Researcher: The target is a helix-turn-helix domain-containing protein from an uncultured Cedecea species, possibly just one domain of it: MNDRQIIDDRLNMLMSSYFKSKRLERGLTGKQMGKLLCVSQQQISRYERGETVIPLSFMVFFLNSYAFNLNDFFDYISNGIAARYNLEVDDDYPCLNTGLPPYARM

The starting design is an 85-residue minibinder: PEGLSEEEKIARILVDAKAGNKEVFQAVLIVYLEKGSYDSLIVAFVETVEAKGGTKEKAIAFLEKAGVSKEEALEILEKHKKENQ

The predicted pose of the binder on its target:
């Protein structure tokens, strides 16, 4: 049994919502987005309704093509996961940071 | 112990990795979106931490806080190592 389906569905919903929101922010029609990604406007509609999974490469290509900040996309995903699972964001993870030399900190 | 589902562990890893290091989070998220497996997420996390100058032991300690037992993490890593031999 695939017990990951809820997280996968949540990720897809977050991707779909962000994709549509950013398309609308740039004033792009589904037809114009389809031309950008070489798919039909019906396929764009399916992506935006969450009926099919948007390939990450399509998302990144679109966001970069229209000068969106990819960090904002990743923040949106993280916040959406945290909200779905009632997770507190803890900004002190010594096991990831304290074992690195200062010049290798990320 | 936690008794968390794989889904809950995945969610915790992704959120907590973001809080700890954005580059680790992004690398791990990309692998999860491409591979779609719990095992691949665990391997990607440990390998990315090591590539950024961390240790396997520290990566496993992080995974323990996210609900992945040390035994579970080591089993997944050993299985992965055998598959690449």
């Amino acid at each position: 049994m695939n017990d990951r389906q809820i997280i996968d569905d949540r990720l897809n919903m977050l991707m779909s919502s962000y994709f549509k929101s950013k398309r609308l922010e740039r004033g792009l029609t589904g037809k114009q987005m389809g031309k950008l990604l070489c798919v039909s406007q019906q396929q764009i509609s399916r992506y935006e309704r969450g009926e099919t999974v948007i390939p990450l490469s399509f998302m990144v290509f679109f966001l970069n093509s229209y000068a969106f900040n990819l960090n904002d996309f990743f923040d949106y995903i993280s916040n959406g996961i945290a909200a779905r699972y009632n997770l507190e964001v803890d900004d002190d993870y010594p096991c990831l940071n304290t074992g690195l030399p200062p010049y290798a900190r990320m | 112990p936690e008794g968390l589902s794989e889904e809950e562990k995945i969610a915790r890893i992704l959120v907590d990795a973001k809080a700890g290091n954005k580059e680790v989070f992004q690398a791990v998220l990309i692998v999860y979106l491409e591979k779609g497996s719990y095992d691949s997420l665990i391997v990607a996390f440990v390998e990315t931490v090591e590539a950024k100058g961390g240790t396997k032991e520290k990566a496993i300690a992080f995974l323990e806080k996210a609900g992945v037992s040390k035994e579970e993490a080591l089993e997944i890593l050993e299985k992965h190592k055998k598959e690449n031999q």

Where do they meet?

Modeller: The binder's first two helices cover a largely hydrophobic target surface including Ile7, Leu11, Phe74, Ile81 and Tyr85, and reach loop residues Leu87 and Tyr93. The structures and outcomes here are all computed, not measured.

Researcher: Binder Arg12 rests on target Leu87, while binder Gly20 grazes target Tyr93, Leu96 and Asn97. Does R12P+G20S gain or lose affinity?

Modeller: It loses a great deal of predicted affinity, and no reliable binding pose emerges. Proline may disrupt the first helix, or serine may not fit where glycine does; their effects can't be separated.

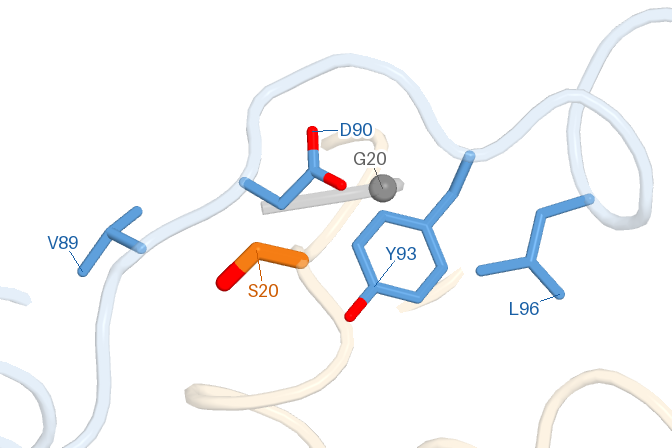
G20S laid onto the earlier pose near target Val89, Tyr93 and Leu96, with the old side chain gray, the new one orange and target residues blue. The close-ups each come from a single predicted structure, whose polar contacts are dashed; the discussion ignores those that don't recur across predictions.

Researcher: Binder Glu6 touches target Asp3, a like charge. Would E6H tighten or loosen the grip?

Modeller: Loosen it, in the prediction. His6 finds no stable partner, the pose shifts, and binder Gln26 loses its hydrogen bond to target Asn71. That rearrangement may outweigh any relief from repulsion.

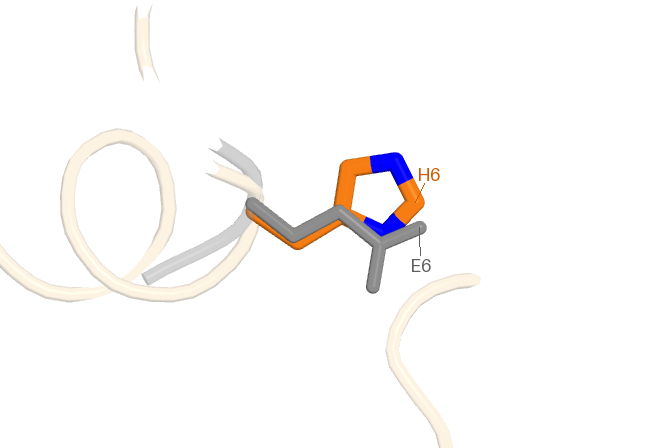
E6H, with the old binder laid onto the new pose and no target residue close enough to draw.

Researcher: Binder Asp16 lies against target Tyr93 and hydrogen-bonds to it. If I introduce D16F, does binding go down?

Modeller: No, predicted binding goes up, making this the best design so far. Phe16 gives up the hydrogen bond but keeps the contact, and an aromatic ring probably suits the tyrosine better than a charge does.

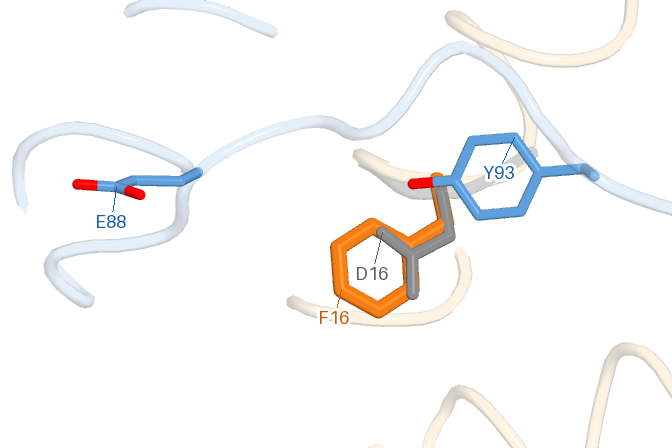
D16F beside target Glu88 and Tyr93.

Researcher: Binder Ala11 sits against target Tyr85. With D16F carried forward, does A11M gain or lose affinity?

Modeller: It loses heavily in the prediction. Met11 still meets Tyr85, but the pose moves and binder Glu7 leaves target Asp3, Ile6 and Ile7. The space seems too tight for methionine.

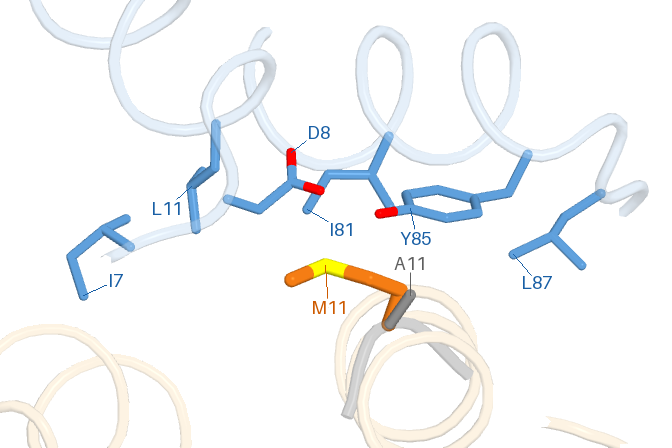
A11M among target Ile7, Leu11, Ile81 and Tyr85.

Researcher: Would R12A, at the binder arginine resting on target Leu87, tighten or loosen the hold?

Modeller: The modelled hold loosens. Ala12 hardly reaches Leu87, suggesting that arginine's long carbon chain supplies useful packing.

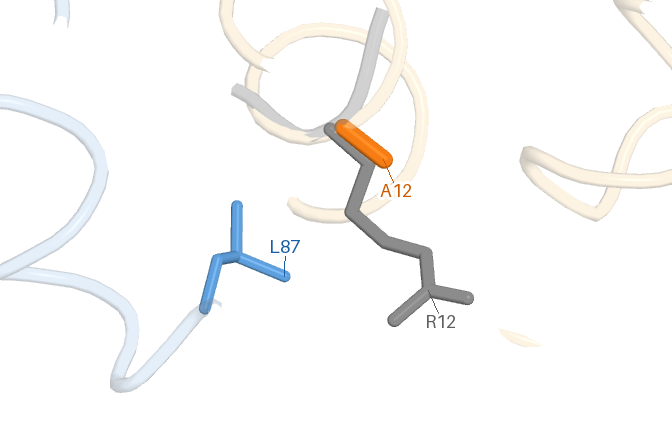
R12A beside target Leu87.

Researcher: Binder Glu6 now has no stable partner, and binder Ala11 touches target Tyr85. Does binding go down with E6V+A11F?

Modeller: Yes, predicted binding drops sharply, leaving no dependable pose. Crowding by Phe11 would fit the methionine result, though Val6 may contribute.

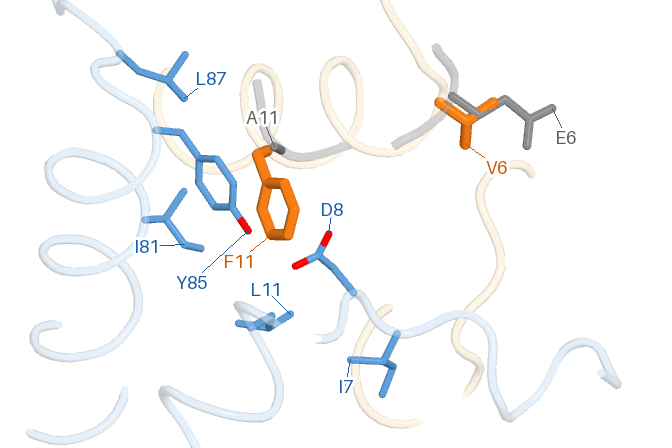
E6V+A11F, with target Ile7, Leu11, Ile81 and Tyr85.

Researcher: Does A11S, at that same contact with target Tyr85, gain or lose affinity?

Modeller: It loses predicted affinity. Ser11 keeps the contact, but binder Ile10 parts from target Arg4. A hydroxyl is probably a poor match for these hydrophobic surroundings.

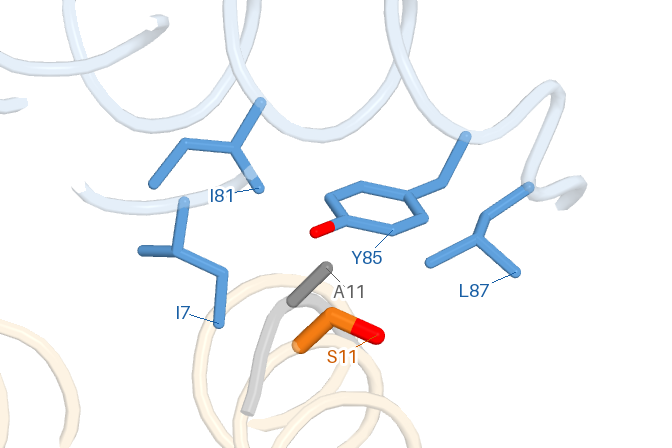
A11S near target Ile7, Ile81, Tyr85 and Leu87.

Researcher: Binder Glu7 contacts target Asp3, Ile6, Ile7 and Tyr85. Would E7D tighten or loosen the grip?

Modeller: Tighten it, as modelled, so E7D joins the best design so far. Asp7 hydrogen-bonds to target Tyr85 and the backbone of target Ile6 and Ile7. The shorter side chain may place its carboxylate better against the exposed amides near that helix's start.

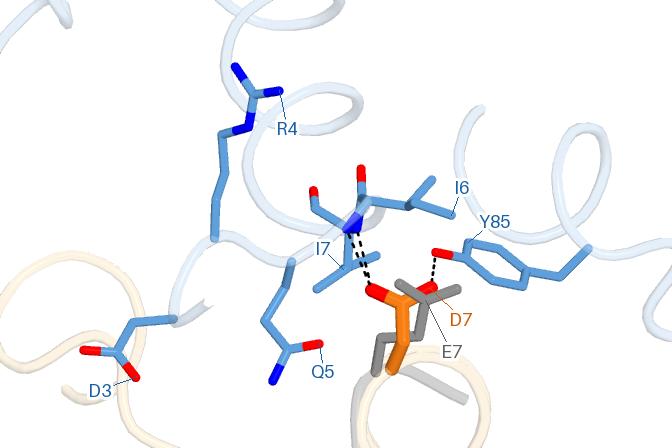
E7D beside target Gln5, Ile6, Ile7 and Tyr85.

Researcher: Binder Leu14 touches target Ile81. Binder Lys18 touches target Phe74 and Ser78 and forms a salt bridge with target Asp75. Does L14F+K18H lower binding?

Modeller: No, computed binding rises, and both are carried forward. Phe14 stays on Ile81, His18 hydrogen-bonds to Asp75 and Ser78, and binder Lys22 takes over the salt bridge. Fuller packing or the new polar network could explain it, but neither mutation is isolated.

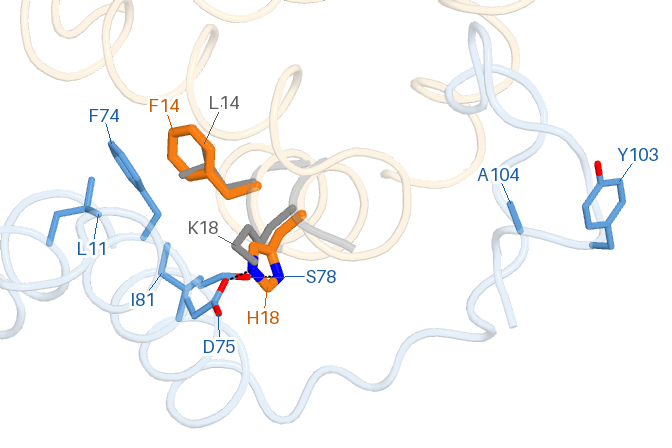
L14F+K18H near target Phe74, Asp75, Ser78 and Ile81.

Researcher: Binder Gln26 hydrogen-bonds to target Asn71 and touches target Phe74. Does Q26I gain or lose against the best design so far?

Modeller: Neither, in the prediction, so Gln26 stays. Ile26 keeps only the Phe74 contact, suggesting the hydrogen bond is dispensable or offset by nonpolar packing.

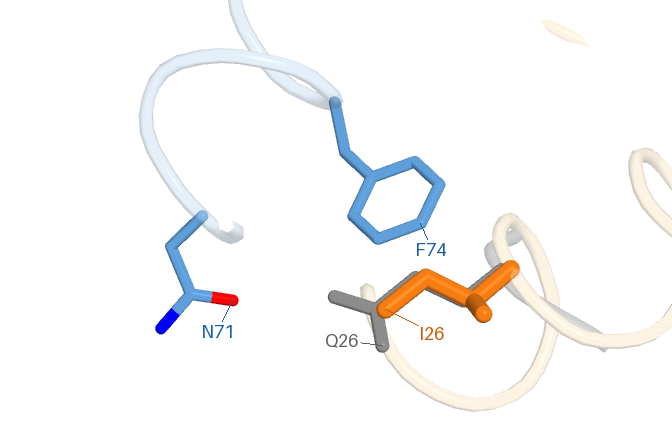
Q26I beside target Asn71 and Phe74.

Researcher: Binder Leu29 also leans on target Phe74. Would L29I tighten or loosen things?

Modeller: Likely neither; the prediction is about level and Leu29 stays. Ile29 retains the contact, so either hydrophobic shape seems to serve.

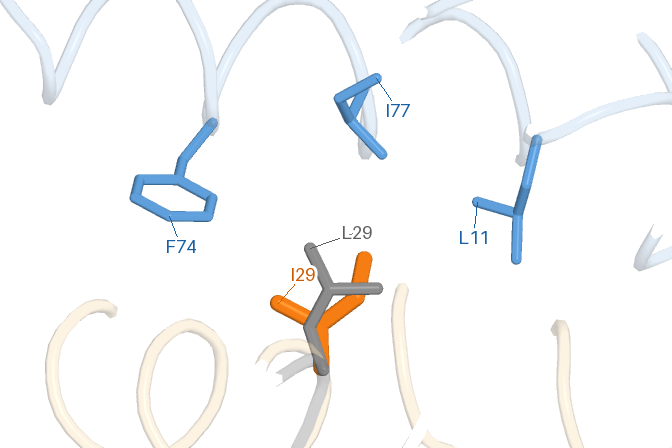
L29I near target Leu11, Phe74 and Ile77.

Researcher: Binder Glu6 now just brushes target Arg4. Does binding drop with E6Y?

Modeller: No, it is predicted to hold steady, and the mutation isn't kept. Tyr6 only skims target Asp3, probably too peripheral to matter.

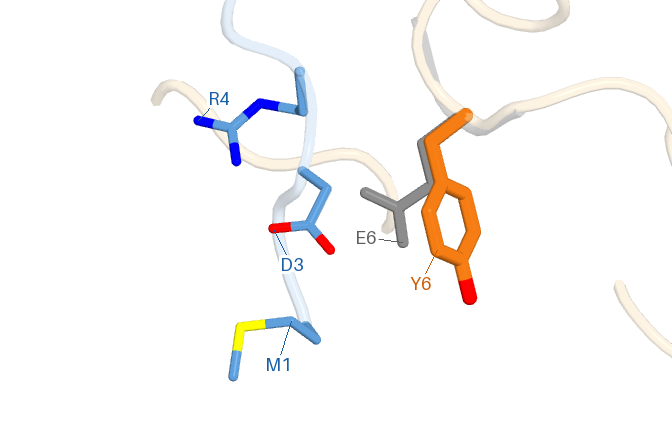
E6Y near target Met1, Asp3 and Arg4.

Researcher: Binder Lys52, in the third helix, meets target Thr98. Is K52L a gain or a loss?

Modeller: Neither, as computed, so Lys52 remains. Leu52 hydrogen-bonds to Thr98 through its backbone, which needs no particular side chain.

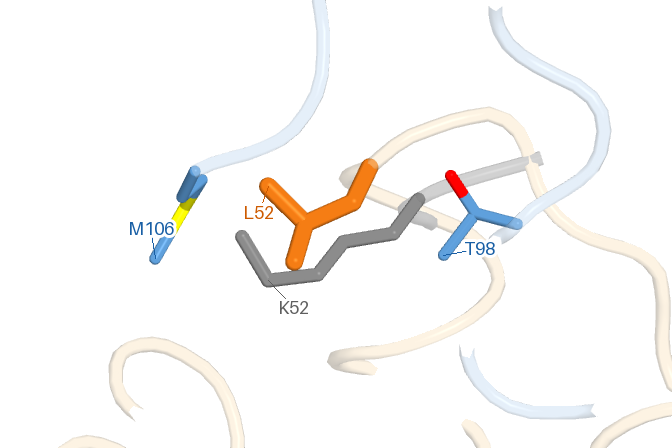
K52L beside target Thr98 and Met106.

Researcher: Would K52I, at that same Thr98 contact, tighten or loosen the grip?

Modeller: Neither is expected, and it isn't adopted. Ile52 makes the same backbone bond, so lysine's charge seems unimportant here.

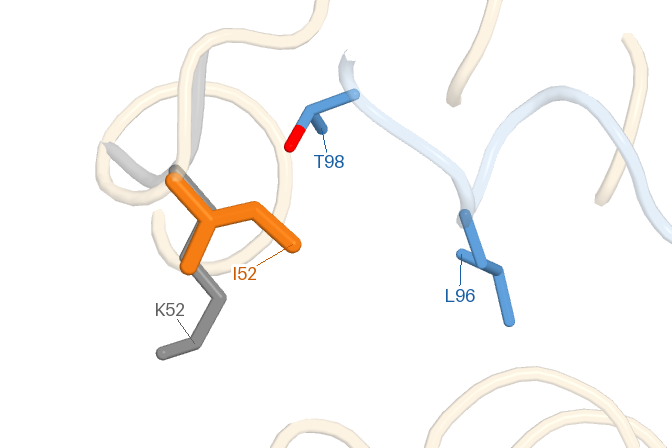
K52I beside target Leu96 and Thr98.

Researcher: With binder Glu6 brushing target Arg4 in the best design so far, does E6H lower binding?

Modeller: No, modelled binding holds steady, and Glu6 stays. His6 only grazes target Gln5. Its earlier cost apparently depended on the surrounding design.

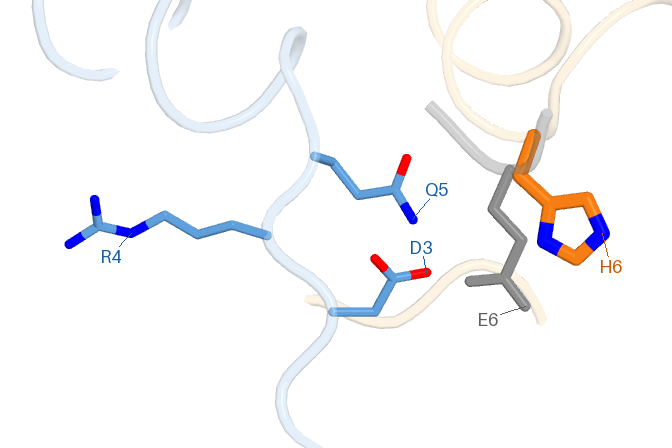
E6H near target Asp3, Arg4 and Gln5.

Researcher: Binder Asp7 contacts target Arg4, Ile6 and Ile7 and hydrogen-bonds to target Tyr85; binder Val49 scarcely reaches target Leu96. Does D7Y+V49Y gain or lose affinity?

Modeller: It loses a lot of predicted affinity. Tyr49 settles against Leu96, and Tyr7 keeps similar neighbours but lacks the hydrogen bond. Losing aspartate is a plausible cause, though Tyr49 could share the blame.

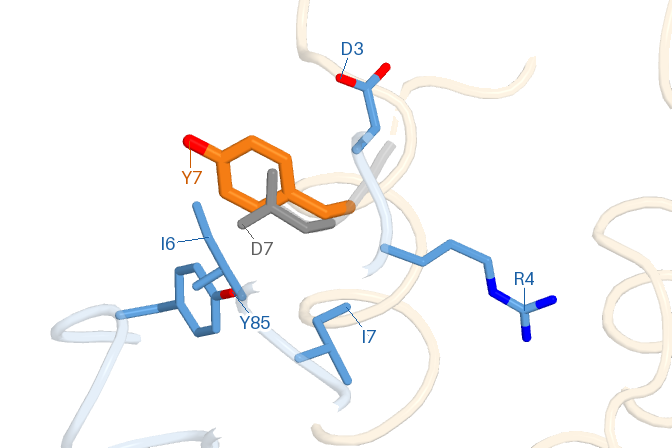
D7Y among target Asp3, Arg4, Ile6, Ile7 and Tyr85.

Researcher: Binder Phe25 lies against target Phe74 and Ser78, and binder Lys52 against target Thr98. Would F25W+K52L tighten or loosen the hold?

Modeller: Loosen it, by prediction. Leu52 still touches Thr98 and Trp25 also reaches target Ile77, but binder Phe14 loses target Ile81. Since K52L alone is neutral, tryptophan's bulk is the likelier cause.

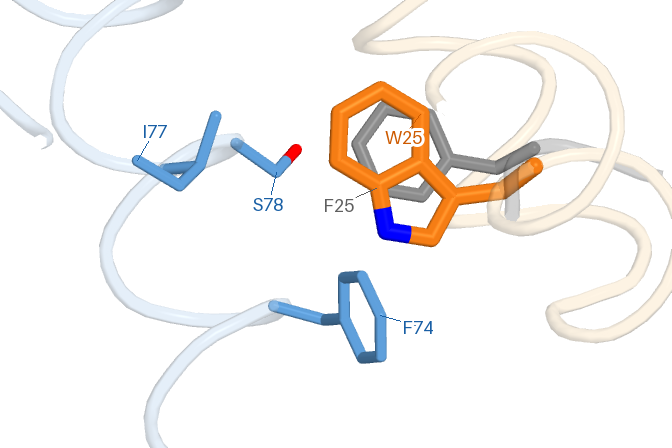
F25W beside target Phe74, Ile77 and Ser78.

Researcher: Which design is best overall?

Modeller: The one carrying E7D+L14F+D16F+K18H, with a confidently modelled interface and far better predicted binding than the start: PEGLSEDEKIARIFVFAHAGNKEVFQAVLIVYLEKGSYDSLIVAFVETVEAKGGTKEKAIAFLEKAGVSKEEALEILEKHKKENQ

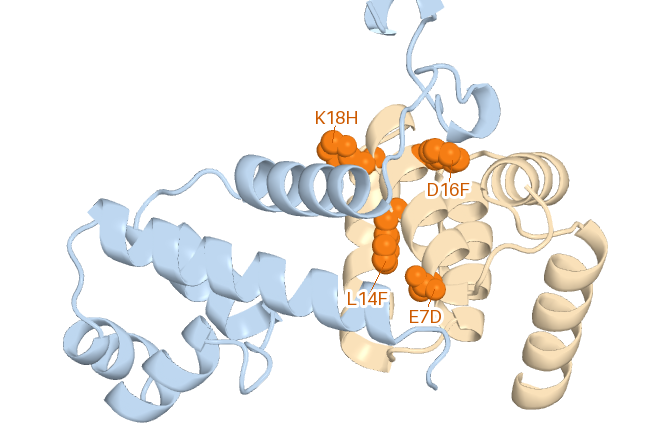
The final complex, target pale blue and binder pale orange, with side chains that differ from the start as orange spheres.

Researcher: What does this target want from a binder?

Modeller: The predictions favor a closely fitted first helix: Asp7 hydrogen-bonding to target Tyr85, small nonpolar Ala11 against that same ring, a long side chain at 12 for target Leu87, and Phe16 on target Tyr93. They favor Phe14 and His18 as a pair, facing target Ile81, Asp75 and Ser78. In the second helix, Phe25 and leucine or isoleucine at 29 cover target Phe74.

Binder positions 26 and 52 tolerate the hydrophobic swaps tried, and position 6 offers no predicted gain. The predictions argue against bulk or a hydroxyl at 11, shortening residue 12, and probably tryptophan at 25 or tyrosine at 7.